Side chain edits in a minibinder against ferrous iron transport protein A

The target is ferrous iron transport protein A from Chloroflexota.

Target sequence: MSEVEVTDSFPLMFAEKGEVVWLTEIRSGDKLRRRLNELGLYVGMEVRVVQGSNSGPMILAVKNDTRLAVGRGMAQKIMVKRSKGAE

Starting minibinder, 92 residues: QSLLEELGFSSPKGKKKLEKILGKILVKVLRVMKKLEEKGLEEYFSSEEVQNFYKEELRKRGYSEEQVEAIMDYLNGNDVIISQKFAERYLQ

The two are predicted to dock like this:
Amino acid sequence: MSEVEVTDSFPLMFAEKGEVVWLTEIRSGDKLRRRLNELGLYVGMEVRVVQGSNSGPMILAVKNDTRLAVGRGMAQKIMVKRSKGAE
Amino acid sequence: QSLLEELGFSSPKGKKKLEKILGKILVKVLRVMKKLEEKGLEEYFSSEEVQNFYKEELRKRGYSEEQVEAIMDYLNGNDVIISQKFAERYLQ
């Protein structure tokens, strides 16, 4: 399991299609954070970018084959790091 | 002021209605993506085509071009989160 560098954390909106990333932080108020947690999106988890945010909503694959469509505003508030080689 | 207000989508109740509509479209998007992936054609369904698919589905629902753009701006620029699991409930 590779060490995750602190300087590699970046907003989810910049993750590209096909990337696997780890959530490091959710920069939102408690209300939105709890909603994300209820939908299965939480800090410390791994997600795969099914569709990037270039000109439309992001589509993420999370555990249990669940898909989430995330607007760019929220994708700017979620910080991630790349998952090197493991996934 | 905004077309979303004219459509009644600015209130909490109206936003839930809008999210239902967008959720139904998400399920359709995911079905298309799955079929393309099964055929090895997933590269033909870019993020731009996802956005265009949303626009077309909204047009089918009777929204004008200006209304479609306002809804897409909302989807892209706000804290909108739509789960496939909850969206599938709306299709039953």

All structures here are predicted, and every binding outcome is computed from their interfaces rather than measured.

The first mutant changes binder serine 47 to asparagine, and predicted binding stays about the same. Ser47, in helix 3, lies against target Gln51 and hydrogen bonds to it through the backbone. The model cannot place the mutant reliably, so there are no new contacts to compare. The starting design remains the running best.

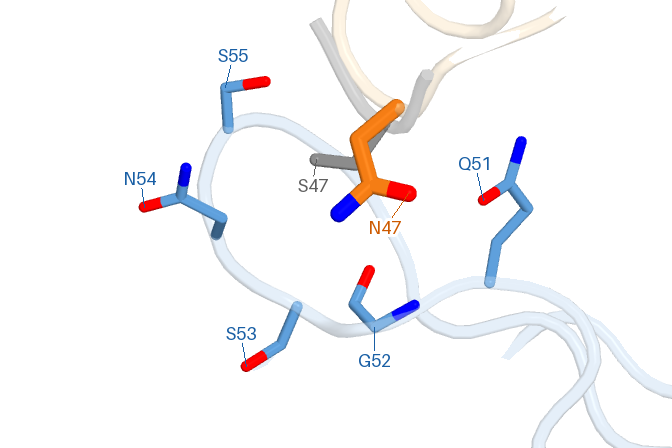
Serine 47 to asparagine beside target Gln51 through Ser55, with the old side chain gray, the new one orange and target residues blue. In every panel, a dashed line is a polar contact in that particular model; the description keeps to bonds found in a majority of the models.

Pairing leucine 30 to glutamine with isoleucine 81 to valine also makes little difference to predicted binding. Leu30, in helix 2, touches target Ile59 and Arg67, while Ile81, in the binder's strand, meets target Leu36, Leu39 and Met74. The mutant's position is too uncertain to explain the result, and neither edit is kept.

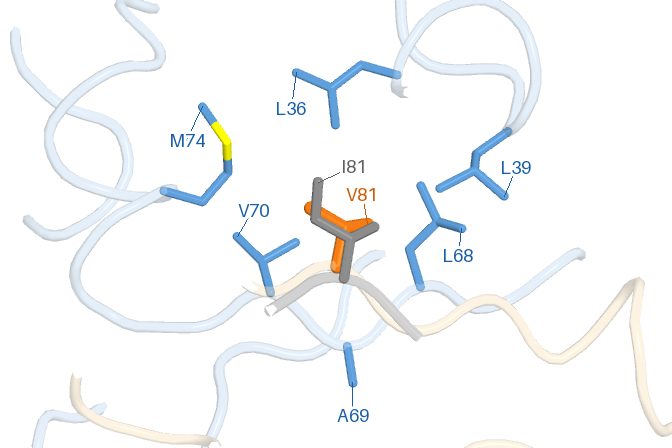
Isoleucine 81 to valine, with target Leu36, Leu39, Val70 and Met74.

With isoleucine 82 to valine, the design is about as likely to bind, by the model. Both residues make a backbone hydrogen bond with target Ala69, and both are beta-branched and suit a strand, which may explain the tolerance. Ile82 stays.

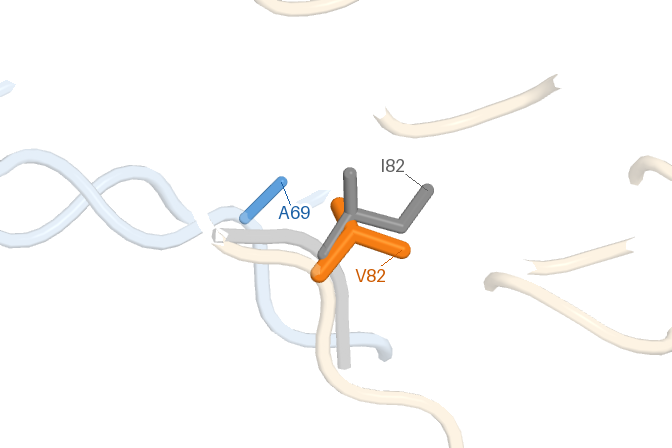
Isoleucine 82 to valine, next to target Ala69.

Glutamate 19 to glutamine plus isoleucine 82 to tryptophan gives a poorer predicted binder. Glu19, in helix 2, forms a salt bridge with target Arg35 that neutral glutamine cannot make, and a bulky tryptophan might disturb the backbone pairing with target Ala69. With no dependable structure for the mutant and both edits made together, the cause stays open.

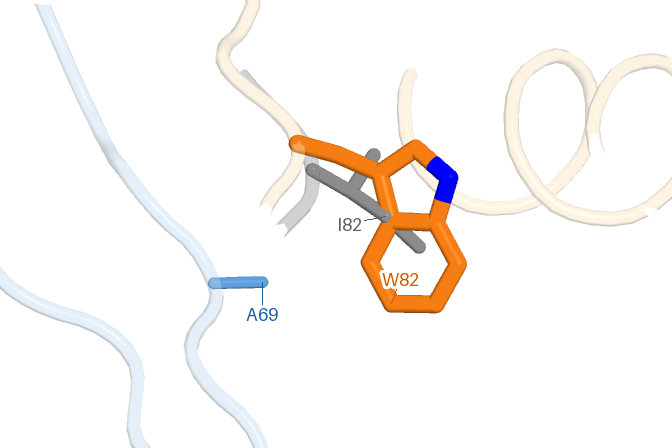
Isoleucine 82 to tryptophan, next to target Ala69.

Changing leucine 26 to phenylalanine improves the modelled interface. From helix 2, Leu26 reaches only target Ala69, whereas Phe26 also covers target Ile59, Arg67 and Leu68. The larger ring probably buries more of the nonpolar surface on these strands. This mutant becomes the running best.

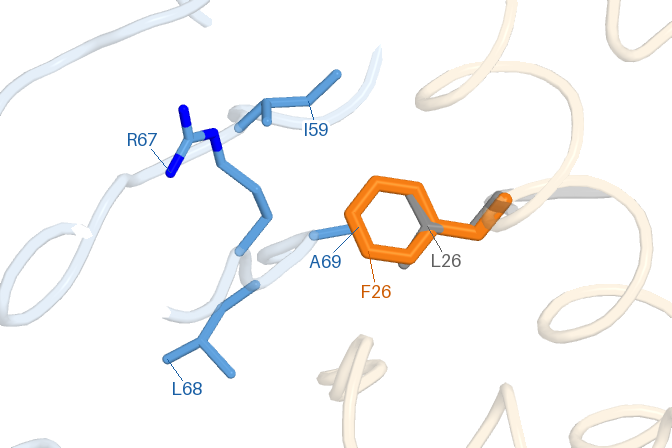
Leucine 26 to phenylalanine, with target Ile59, Arg67, Leu68 and Ala69.

On that background, isoleucine 81 to valine alone leaves predicted binding essentially level. The shorter side chain loses target Val70 but still meets target Leu36, Leu39 and Met74, which seems to be enough for this hydrophobic patch. The running best keeps Ile81.

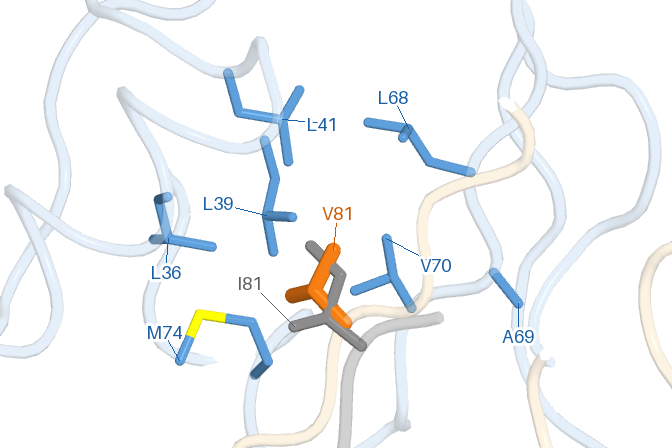
Isoleucine 81 to valine, among target Leu36, Leu39, Leu41, Val70 and Met74.

The mutant combining leucine 30 to phenylalanine and phenylalanine 86 to tryptophan is predicted to bind worse. Leu30 touches just target Arg67 here, while Phe30 spreads over target Ile59, Arg67, Leu68 and Ala69. Binder Phe26 gives up most of that patch and picks up target Pro57, so the rings may be competing for one surface. In helix 5, Trp86 only grazes target Leu39, where Phe86 rests against it. Either edit could be responsible, and both are dropped.

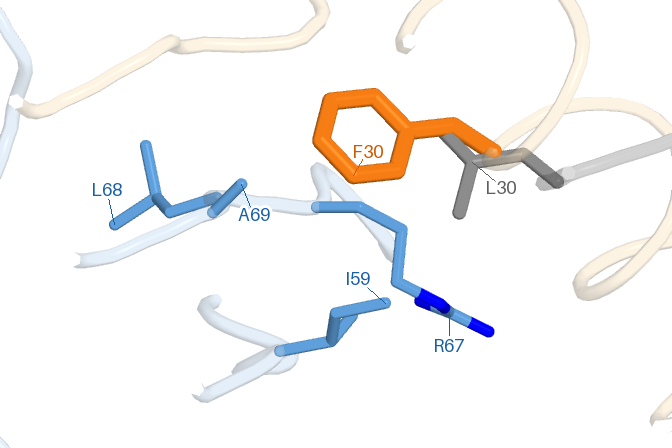
Leucine 30 to phenylalanine, with target Ile59, Arg67, Leu68 and Ala69.

Phenylalanine 26 to alanine makes the design far less likely to bind, by the model. No reliable bound arrangement emerges, and a methyl group presumably cannot replace the ring across the target's strands. The predicted order here, phenylalanine over leucine over alanine, follows hydrophobic size. Phe26 stays.

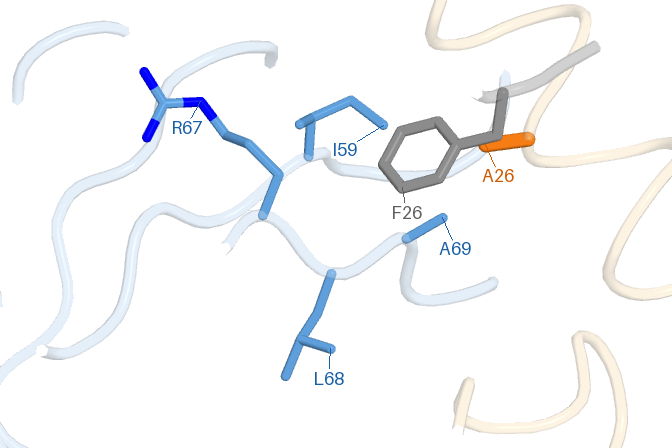
Phenylalanine 26 to alanine, with target Ile59, Arg67, Leu68 and Ala69.

Leucine 75 to phenylalanine yields a better predicted binder. This helix 4 position lies against target Pro57 before and after, and elsewhere binder Gln51 gains contact with target Gly56. Aromatic rings often stack well on proline, a plausible reason, although the contacts alone do not establish it. Phe75 is carried forward.

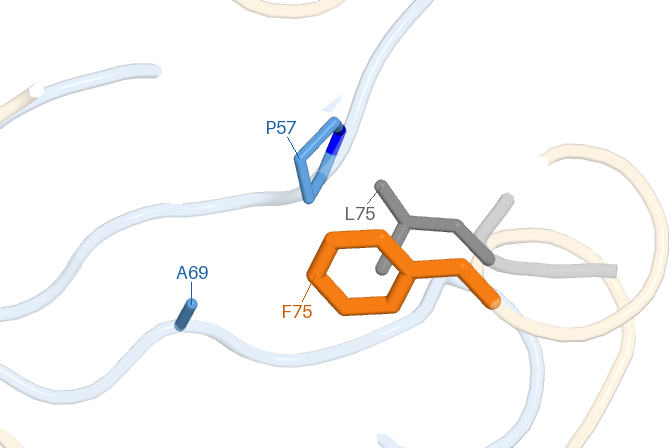
Leucine 75 to phenylalanine, with target Pro57 and Ala69.

When leucine 30 to glutamine is made by itself, the modelled interface deteriorates. Gln30 keeps the contact with target Arg67 and even adds a hydrogen bond to it, but binder Ser47 loses its packing against target Gln51 and its hydrogen bond to target Ser55. The new bond may not repay the cost of partly burying an amide. Since the earlier pair containing this edit is neutral, any penalty seems to depend on the surrounding design. Leu30 is retained.

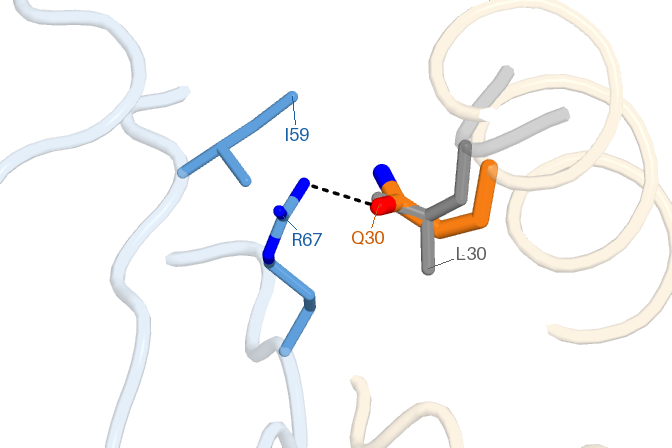
Leucine 30 to glutamine, with target Ile59 and Arg67.

Aspartate 79 to glutamate has no clear effect on predicted binding. Either acid at this loop position forms a salt bridge with target Lys77 and touches target Leu32 and Met74, so the extra length appears to add nothing. Asp79 stays.

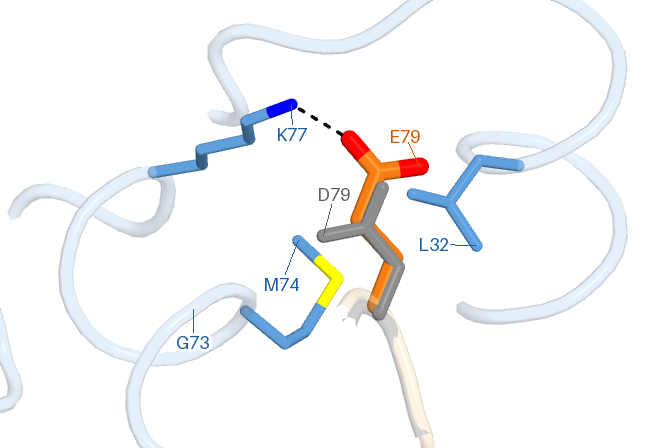
Aspartate 79 to glutamate, with target Leu32, Gly73, Met74 and Lys77.

After valine 50 to asparagine, the design is more likely to bind, by the model. Val50, in helix 3, sits against target Gln51 and Ile59, whereas Asn50 hydrogen bonds to the backbone of target Pro57. Nearby, binder Ser46 gains a backbone hydrogen bond to target Gln51, and binder Glu48 loses its bond to target Ser55. An amide may suit this spot because it can satisfy a carbonyl on the target's loop. Asn50 joins the running best.

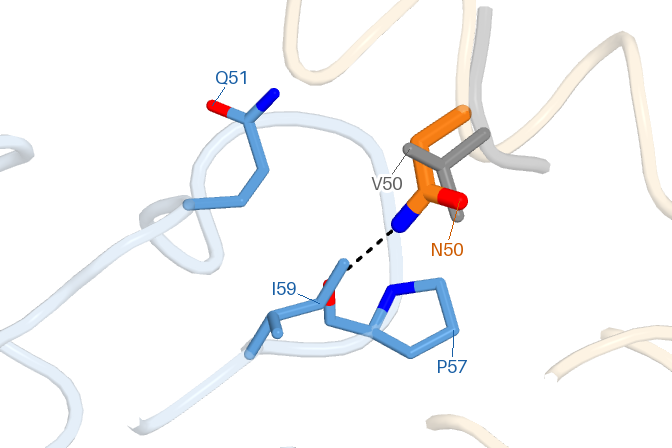
Valine 50 to asparagine, with target Gln51, Pro57 and Ile59.

The modelled interface holds steady with asparagine 78 to glutamine. Both versions of this loop residue merely brush target Gly73 and Met74, so there is probably little to gain or lose. The edit is not kept.

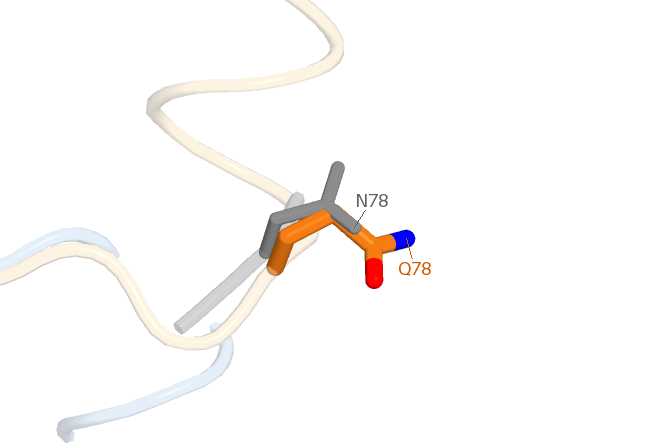
Asparagine 78 to glutamine, with no target residue near enough to be drawn.

A mutant carrying phenylalanine 45 to tyrosine and phenylalanine 86 to glutamate is predicted to bind better. Loop residue Tyr45 keeps the backbone hydrogen bond to target Gln51 and adds another to target Lys17. Glu86 trades hydrophobic contact with target Leu39 for a salt bridge with target Arg35. Charge pairing is an appealing explanation, but neither edit is tested alone. Both go into the running best.

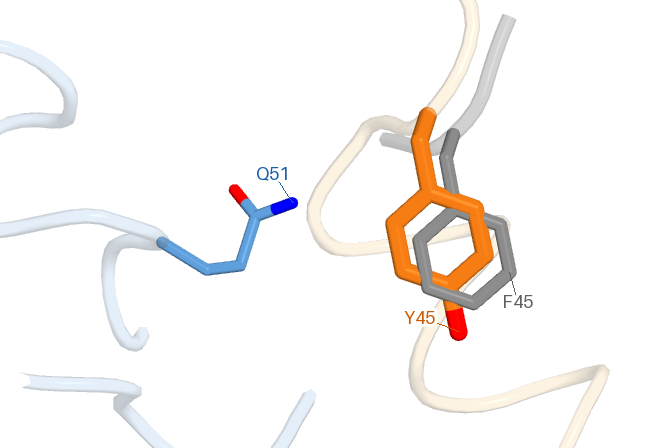
Phenylalanine 45 to tyrosine, beside target Gln51.

Serine 46 to glutamate produces a poorer predicted binder. Ser46, in the loop before helix 3, makes a backbone hydrogen bond to target Gln51, which Glu46 hardly contacts. Binder Tyr45 and Ser47 lose their backbone bonds to that residue too. The loop seems to shift, and new bonds to target Ser55 apparently do not compensate. Ser46 stays.

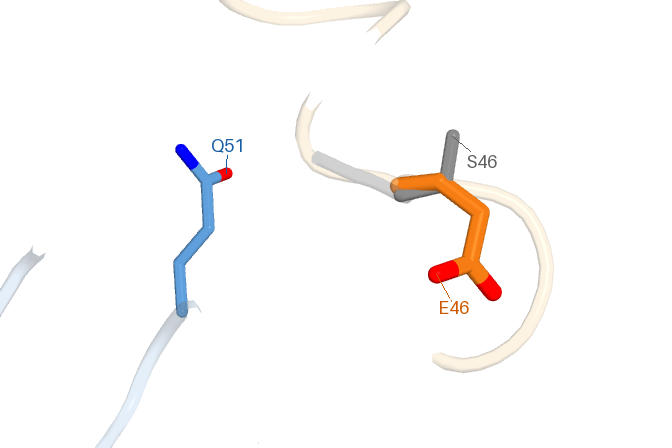
Serine 46 to glutamate, beside target Gln51.

With asparagine 76 to phenylalanine, the modelled interface deteriorates. Asn76, in helix 4, lies against target Gly56 and Arg72 and pairs its backbone with target Arg72 and Gly73. Phe76 reaches target Pro57 but loses the packing on target Arg72 and the bond to target Gly73, while binder Asn50 and Ser47 also lose hydrogen bonds. The ring may crowd the target loop that those residues hold. The edit is dropped.

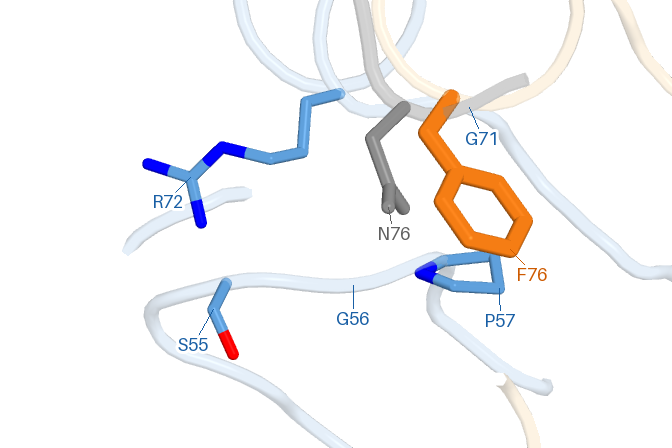
Asparagine 76 to phenylalanine, with target Ser55, Gly56, Pro57, Gly71 and Arg72.

The best design overall carries leucine 26 to phenylalanine, phenylalanine 45 to tyrosine, valine 50 to asparagine, leucine 75 to phenylalanine and phenylalanine 86 to glutamate. It is predicted to bind far better than the start, with a confidently modelled interface.

Final sequence: QSLLEELGFSSPKGKKKLEKILGKIFVKVLRVMKKLEEKGLEEYYSSEENQNFYKEELRKRGYSEEQVEAIMDYFNGNDVIISQKEAERYLQ

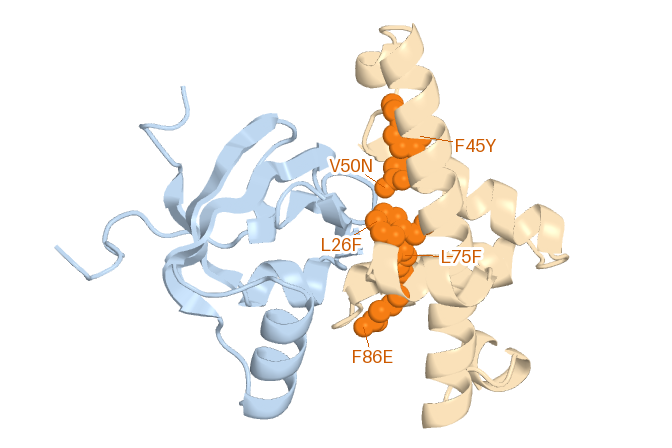
The whole final complex, with the target pale blue, the binder pale orange and side chains that differ from the start as orange spheres.

For this target, the predictions favor aromatic rings at binder position 26, over target Ile59 and Arg67 through Ala69, and at position 75, against target Pro57. They favor leucine at position 30 and accept isoleucine or valine at position 81, against target Leu36, Leu39 and Met74. Binder Val80, Ile82 and Gln84 pair their backbones with target Gly71, Ala69 and Arg67, so preserving that strand geometry looks sensible.

Along target Gln51 through Pro57, the predictions favor compact polar residues: serine at binder position 46, serine or asparagine at 47, and asparagine at 50 and 76. Either acid serves at position 79, opposite target Lys77, and binder Glu86, facing target Arg35, is favored together with Tyr45. The edits to avoid, by the model, are alanine at 26, glutamine at 30, glutamate at 46 and phenylalanine at 76. Phenylalanine at 30 with tryptophan at 86, and glutamine at 19 with tryptophan at 82, are disfavored as pairs.